The target is a CRP-like cAMP-binding protein from Bacteroidales.

Target sequence: MKLKKESPAGQQGQEDHHKDKRIRLQKQALFAFFIDNHSTTYHAAEATGITRPNCTRLIRQLEDDGLIERTHQGICPISKENKVWYFKVKGGR

Starting nanobody, numbered sequentially along its chain: QVQLVESGGGLVQPGRSLRLSCAASGYDFSRRFMAWYRQAPGKQRELVASITSRGSTHYADSVKGRFTISRDNGKNTVYLQMNSLKPEDTAVYYCNVLFGSYWGQGTQVTVSS

Here is the predicted structure of the unmutated complex.
Amino acid sequence: MKLKKESPAGQQGQEDHHKDKRIRLQKQALFAFFIDNHSTTYHAAEATGITRPNCTRLIRQLEDDGLIERTHQGICPISKENKVWYFKVKGGR
Amino acid sequence: QVQLVESGGGLVQPGRSLRLSCAASGYDFSRRFMAWYRQAPGKQRELVASITSRGSTHYADSVKGRFTISRDNGKNTVYLQMNSLKPEDTAVYYCNVLFGSYWGQGTQVTVSS
């Protein structure tokens, strides 16, 4: 995981900026989805309500940080397209 | 304002245990995903363990089976029980909301013979 610049101790009580909070909550939702599901970005987008472009970007970030991993290609349960990548939480089910 | 205070670190011999605590104030702790991270000298900060608001947990492979994250929502506290400690676990440990952007000072854990 790539970490942001640390803030001074006196600012720890502040919520993230609106954009940072939105990104954090979306990453949490996607991570929680993949805890319970070995599946595709399309399924993750439908389940979380996050737009597909944002899901793709955030899933790549989670993958780059070593938190989720792609496993195989198959038919997506949502789009019915073939050769779609599946992901799971790294070291999970 | 949200404040997270880590405690429980120290110097211990390999094979021993430590329990870290993270006290939170200033927000509804029970609805937050919480996590422990660590940063070893010369390395990037990494996620060690996380716990959802419903209590589902996830662990880094390097600590699975040895570390246990838990939460007590009545005390606004998250714990990390660290068993069978190894020199490789030496790091500053940080508590945060999962994927949070702001960091406290953390608590130092040193495992050395």

All structures and binding changes described here are computed predictions, not laboratory observations.

## Step 1: F99→L

Does F99→L compromise binding, given that the binder's F99, in CDR3, rests against target K27, Q28, F31, L62 and L67?

Yes, predicted binding falls far below that of the parent, the best design so far. No reliable pose emerges. Leucine is still hydrophobic, so the ring's size or flat shape probably matters.

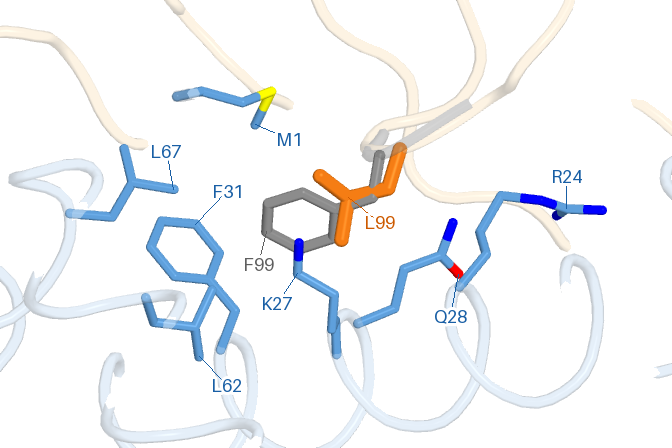
F99→L is overlaid on the parent's pose, with the old side chain gray, the new one orange, and target residues including K27, F31 and L62 blue. Throughout, dashed lines are the polar contacts of just the one model drawn; the text counts only contacts that most of the models share.

## Step 2: F99→N + G100→Y

Does F99→N + G100→Y improve binding, replacing that ring and a glycine that grazes target R24?

No, predicted binding is far worse, and the binder cannot be placed with confidence. Polar asparagine may suit the hydrophobic patch poorly, though either swap could contribute.

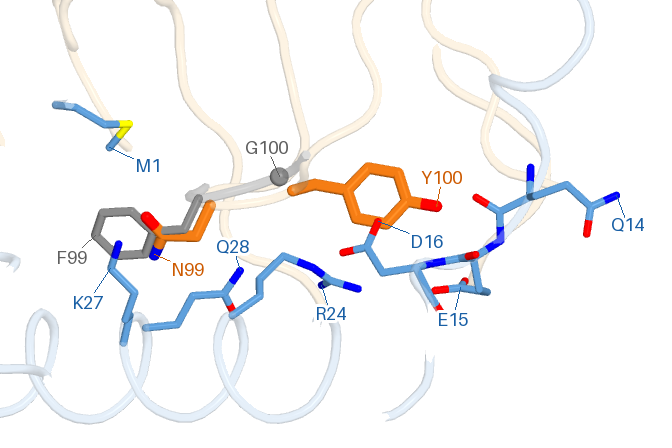
F99→N + G100→Y is overlaid on the parent's pose near target R24, K27 and Q28.

## Step 3: R32→Y

If the parent acquires R32→Y, removing a positive CDR1 charge close to target R24, which way would binding move?

Downward, the prediction says, with no dependable pose. Relieving repulsion would ordinarily help, so the contacts do not explain this loss.

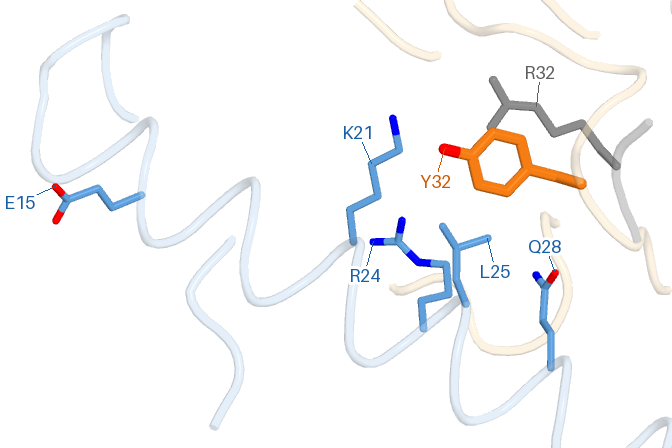
R32→Y is shown with target E15, K21 and R24.

## Step 4: L98→V + G100→F

Does L98→V + G100→F compromise binding, when binder L98 lies against target Q28 and F31, with a backbone hydrogen bond to Q28, and G100 skims target R24?

Yes, the computed loss is large and the pose uncertain. Valine may be too short, or phenylalanine may crowd a loop that needs glycine's flexibility.

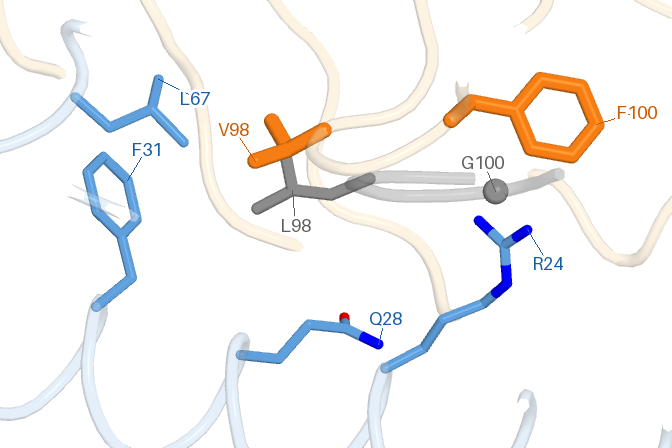
L98→V + G100→F is shown with target R24, Q28 and F31.

## Step 5: S101→D

Does S101→D, at a CDR3 serine that brushes target D16, improve binding?

No, it is predicted to weaken it. Repulsion between the two aspartates is plausible, but there is no trustworthy pose to support it.

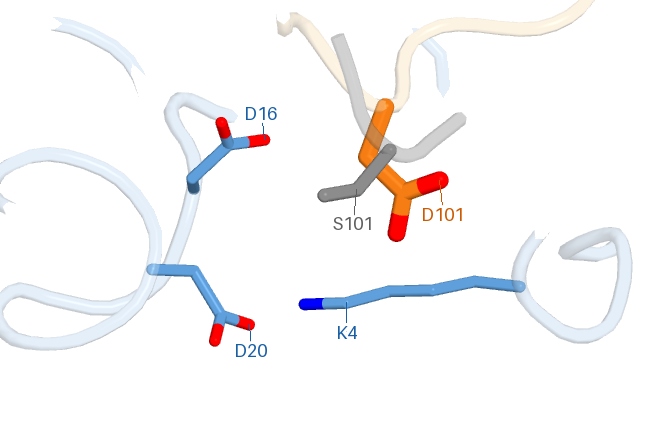
S101→D is overlaid on the parent's pose near target K4, D16 and D20.

## Step 6: R32→K + F99→N + S101→G

Where would R32→K + F99→N + S101→G take binding, changing the residues beside target R24, the F31 patch and D16, respectively?

Far downward, by prediction, leaving the pose unresolved. Losing the binder's F99 ring is the likeliest cause, given step 1, although these swaps are not separated.

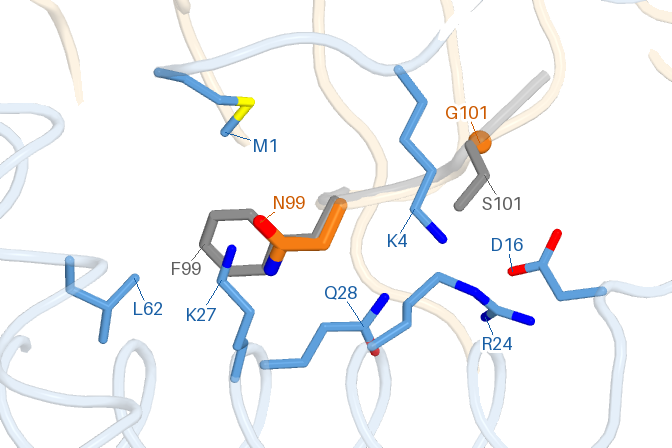
F99→N + S101→G is overlaid on the parent's pose near target D16, K27 and L62.

## Step 7: D28→S + F29→E + H58→Y

Does D28→S + F29→E + H58→Y compromise binding, when the two CDR1 residues have no lasting target contact and H58, in CDR2, meets target F31 and V89?

No, it is a predicted improvement and becomes the parent. Y58 keeps those contacts and adds target L67, while the pose shifts and binder R32 no longer sits close to target R24. The larger ring may cover the hydrophobic surface better, but the CDR1 swaps could share the credit.

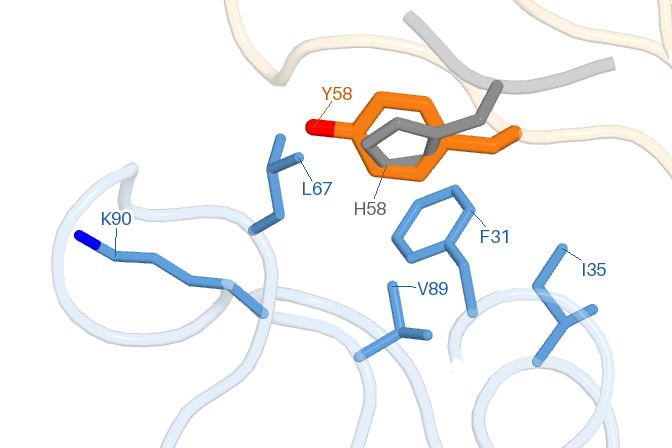
H58→Y is shown with target F31, L67 and V89.

## Step 8: Y102→Q

Does Y102→Q improve binding, replacing a CDR3 tyrosine that hydrogen-bonds to target H17?

Yes, modelled binding improves, and the swap is carried forward. Q102 loses that bond and only brushes target Q14, E15 and D16. A flexible polar side chain may suit this polar stretch, but such faint contacts do not explain the gain.

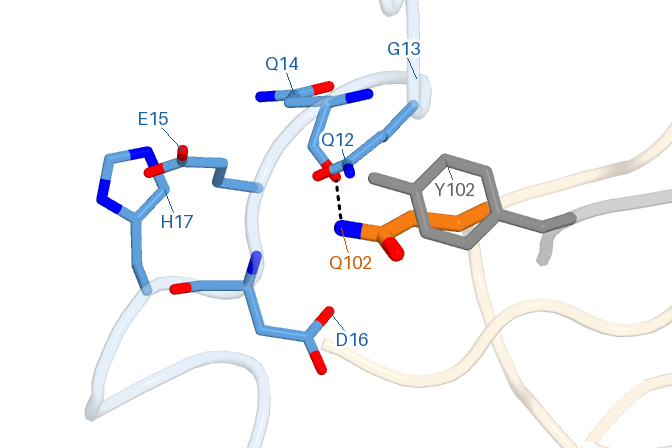
Y102→Q is shown with target Q14, E15, D16 and H17.

## Step 9: T52→M + F99→L

Suppose the parent takes T52→M + F99→L, changing a CDR2 threonine without steady contacts and the ring beside target F31, L62 and L67: which way would binding go?

Sharply downward, according to the prediction, with no convincing pose. The leucine swap, harmful alone in step 1, is probably enough to account for this.

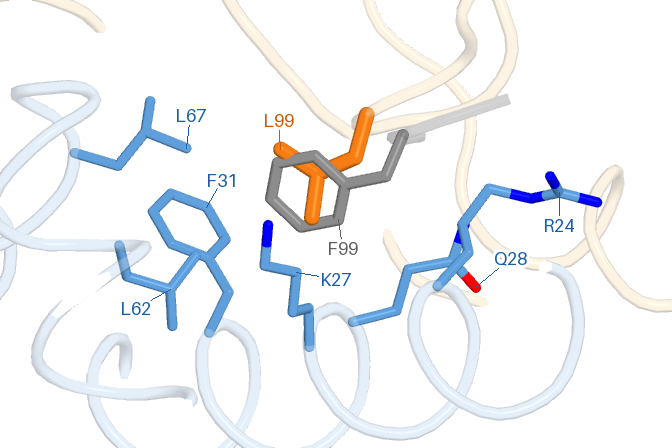
F99→L is shown with target F31, L62 and L67.

## Step 10: T52→M + T57→I

Does T52→M + T57→I compromise binding, when binder T52 has no regular partner and T57 just reaches target I35?

No, predicted binding roughly matches the parent, which stays. M52 settles against target F31, A32 and I35, while I57 makes no lasting contact. Methionine suits that nonpolar surface, yet the added contact brings no net gain here.

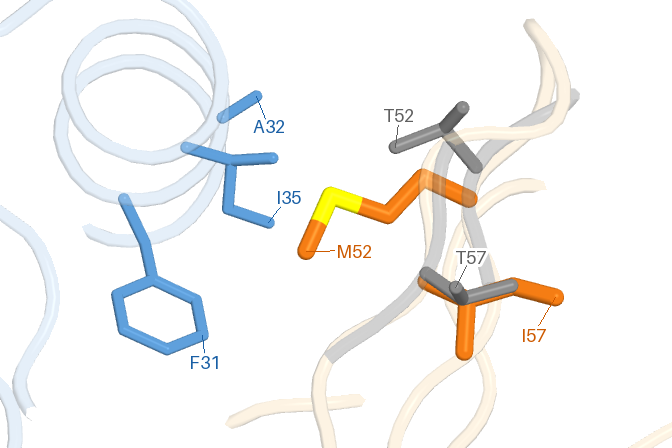
T52→M + T57→I is shown with target F31, A32 and I35.

## Step 11: T52→M + L98→F

Does T52→M + L98→F improve binding, replacing the unengaged threonine and the leucine against target Q28 and F31?

No, computed binding is much worse. M52 touches target A32 and I35, and F98 retains leucine's partners and the backbone hydrogen bond. These contacts do not explain the drop, though the bulkier ring may fit awkwardly against the target helix.

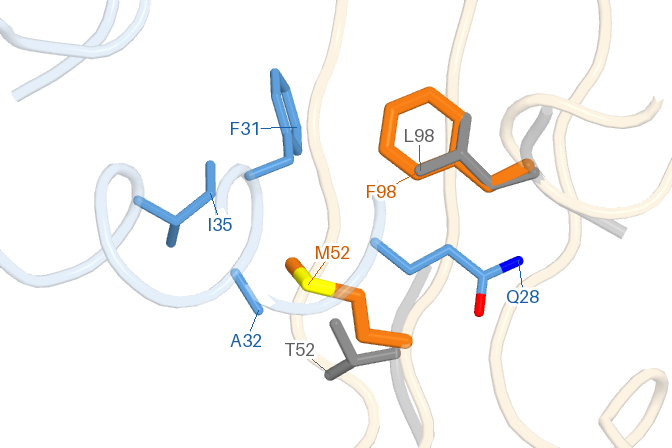
T52→M + L98→F is shown with target Q28, F31, A32 and I35.

## Step 12: L98→V + S101→Y

Which way would binding move with L98→V + S101→Y, altering that same leucine and a serine now grazing target Q14 and D16?

Far downward, the model predicts. V98 keeps its contacts with target Q28 and F31. In a shifted pose, Y101 meets target R24 and binder V97 loses it, while binder F33 gains target I35 and binder S56 hydrogen-bonds to target D36. A looser valine fit or the displacement of V97 may outweigh these additions.

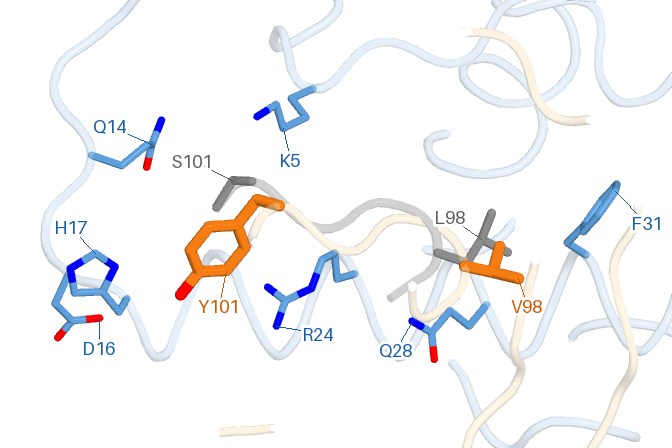
L98→V + S101→Y is shown with target R24, Q28 and F31.

## Step 13: T57→I

Does T57→I alone compromise binding, at a position in glancing contact with target I35?

No, it is expected to bind about as well, and the parent is kept. I57 only skims target I35 and R93, suggesting that it sits too far out to matter much.

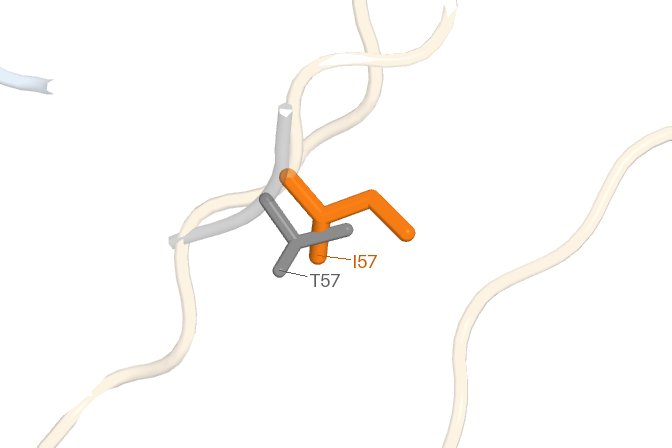
T57→I is shown with no target residue near enough to draw.

## Step 14: F33→P + F99→K

Does F33→P + F99→K improve binding, replacing a CDR1 ring against target Q28 and A32 and the CDR3 ring beside target K27, F31 and L62?

No, predicted binding is far weaker, without a credible pose. Lysine would bring positive charge into a largely hydrophobic site near target K27, and proline may distort CDR1.

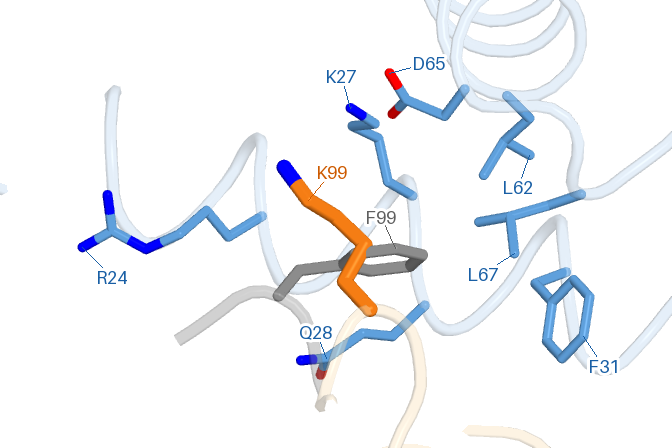
F99→K is shown with target K27, F31, L62 and L67.

## Step 15: F33→S + T52→M

If the parent acquires F33→S + T52→M, changing the ring on target Q28 and A32 and the unengaged threonine, where would binding go?

Strongly upward, by prediction, making this the new parent. The pose shifts, S33 keeps only target Q28, and M52 spreads across target Q28, F31, A32 and I35. Methionine brings no gain in the variants that retain F33, so the small serine may give it room. Serine is not tried alone, so that partnership remains an inference.

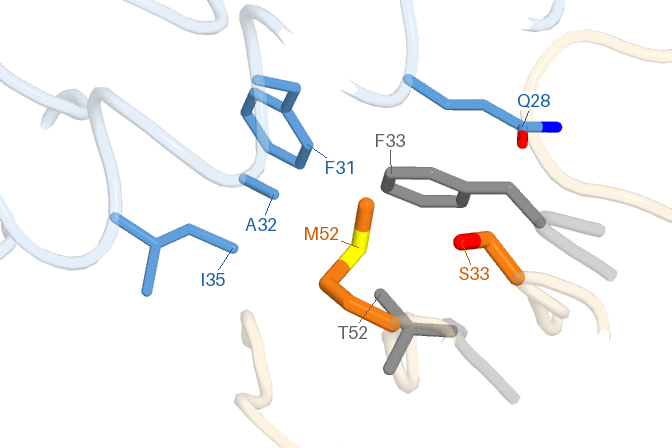
F33→S + T52→M is shown with target Q28, F31, A32 and I35.

## Step 16: F99→L

Does F99→L compromise this parent, whose F99 still touches target K27, Q28, F31, L62 and L67?

Yes, the predicted loss is large, and the swap is dropped. The pose shifts, L99 contacts only target R24 and K27, and binder Y58 trades target L67 for I35. Leucine apparently cannot anchor the loop in the hydrophobic patch.

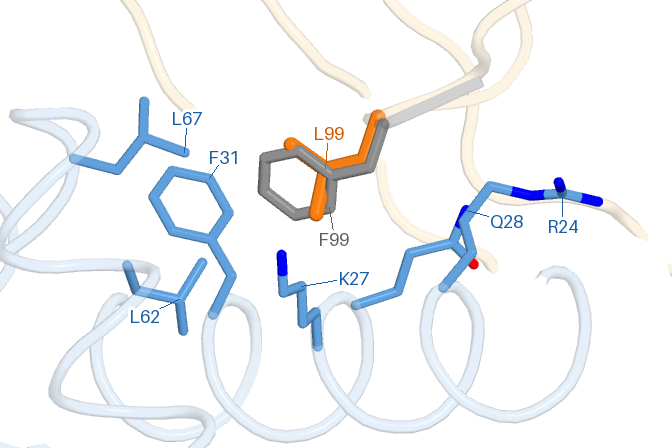
F99→L is shown with target R24, K27, F31 and L67.

## What does this target want from a binder?

The best design carries D28→S + F29→E + F33→S + T52→M + H58→Y + Y102→Q. It is predicted to bind far better than the start, with a confidently modelled interface.

Its sequence: QVQLVESGGGLVQPGRSLRLSCAASGYSESRRSMAWYRQAPGKQRELVASIMSRGSTYYADSVKGRFTISRDNGKNTVYLQMNSLKPEDTAVYYCNVLFGSQWGQGTQVTVSS

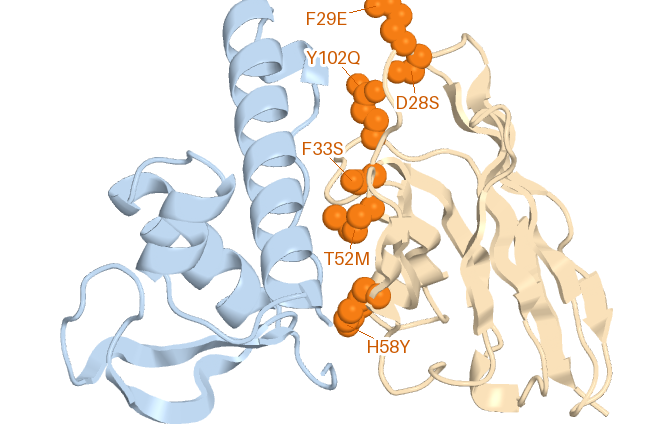
The whole final complex shows the target in pale blue and the binder in pale orange, with side chains that differ from the start as orange spheres.

The predictions favor hydrophobic coverage of target F31 and its surroundings. In CDR3, that means phenylalanine at 99, reaching target L62 and L67, and leucine at 98, with its backbone hydrogen bond to target Q28. They also favor flexible methionine at binder position 52 paired with small serine at 33, and tyrosine at 58, though it arrives with two other swaps. At the edge, glutamine is preferred to tyrosine at 102, while 57 accepts threonine or isoleucine.

Three untested binder positions complete the modelled interface: L47 against target L67, V97 against target R24, and K64 hydrogen-bonded to the backbone of target G91.

The predictions argue against replacing binder F99, and against R32→Y and S101→D. Resizing L98 and adding aromatic bulk at G100 also fare badly, though these are tried only alongside other swaps. Extra contacts alone do not ensure better predicted binding; how neighbouring side chains fit together appears to matter more.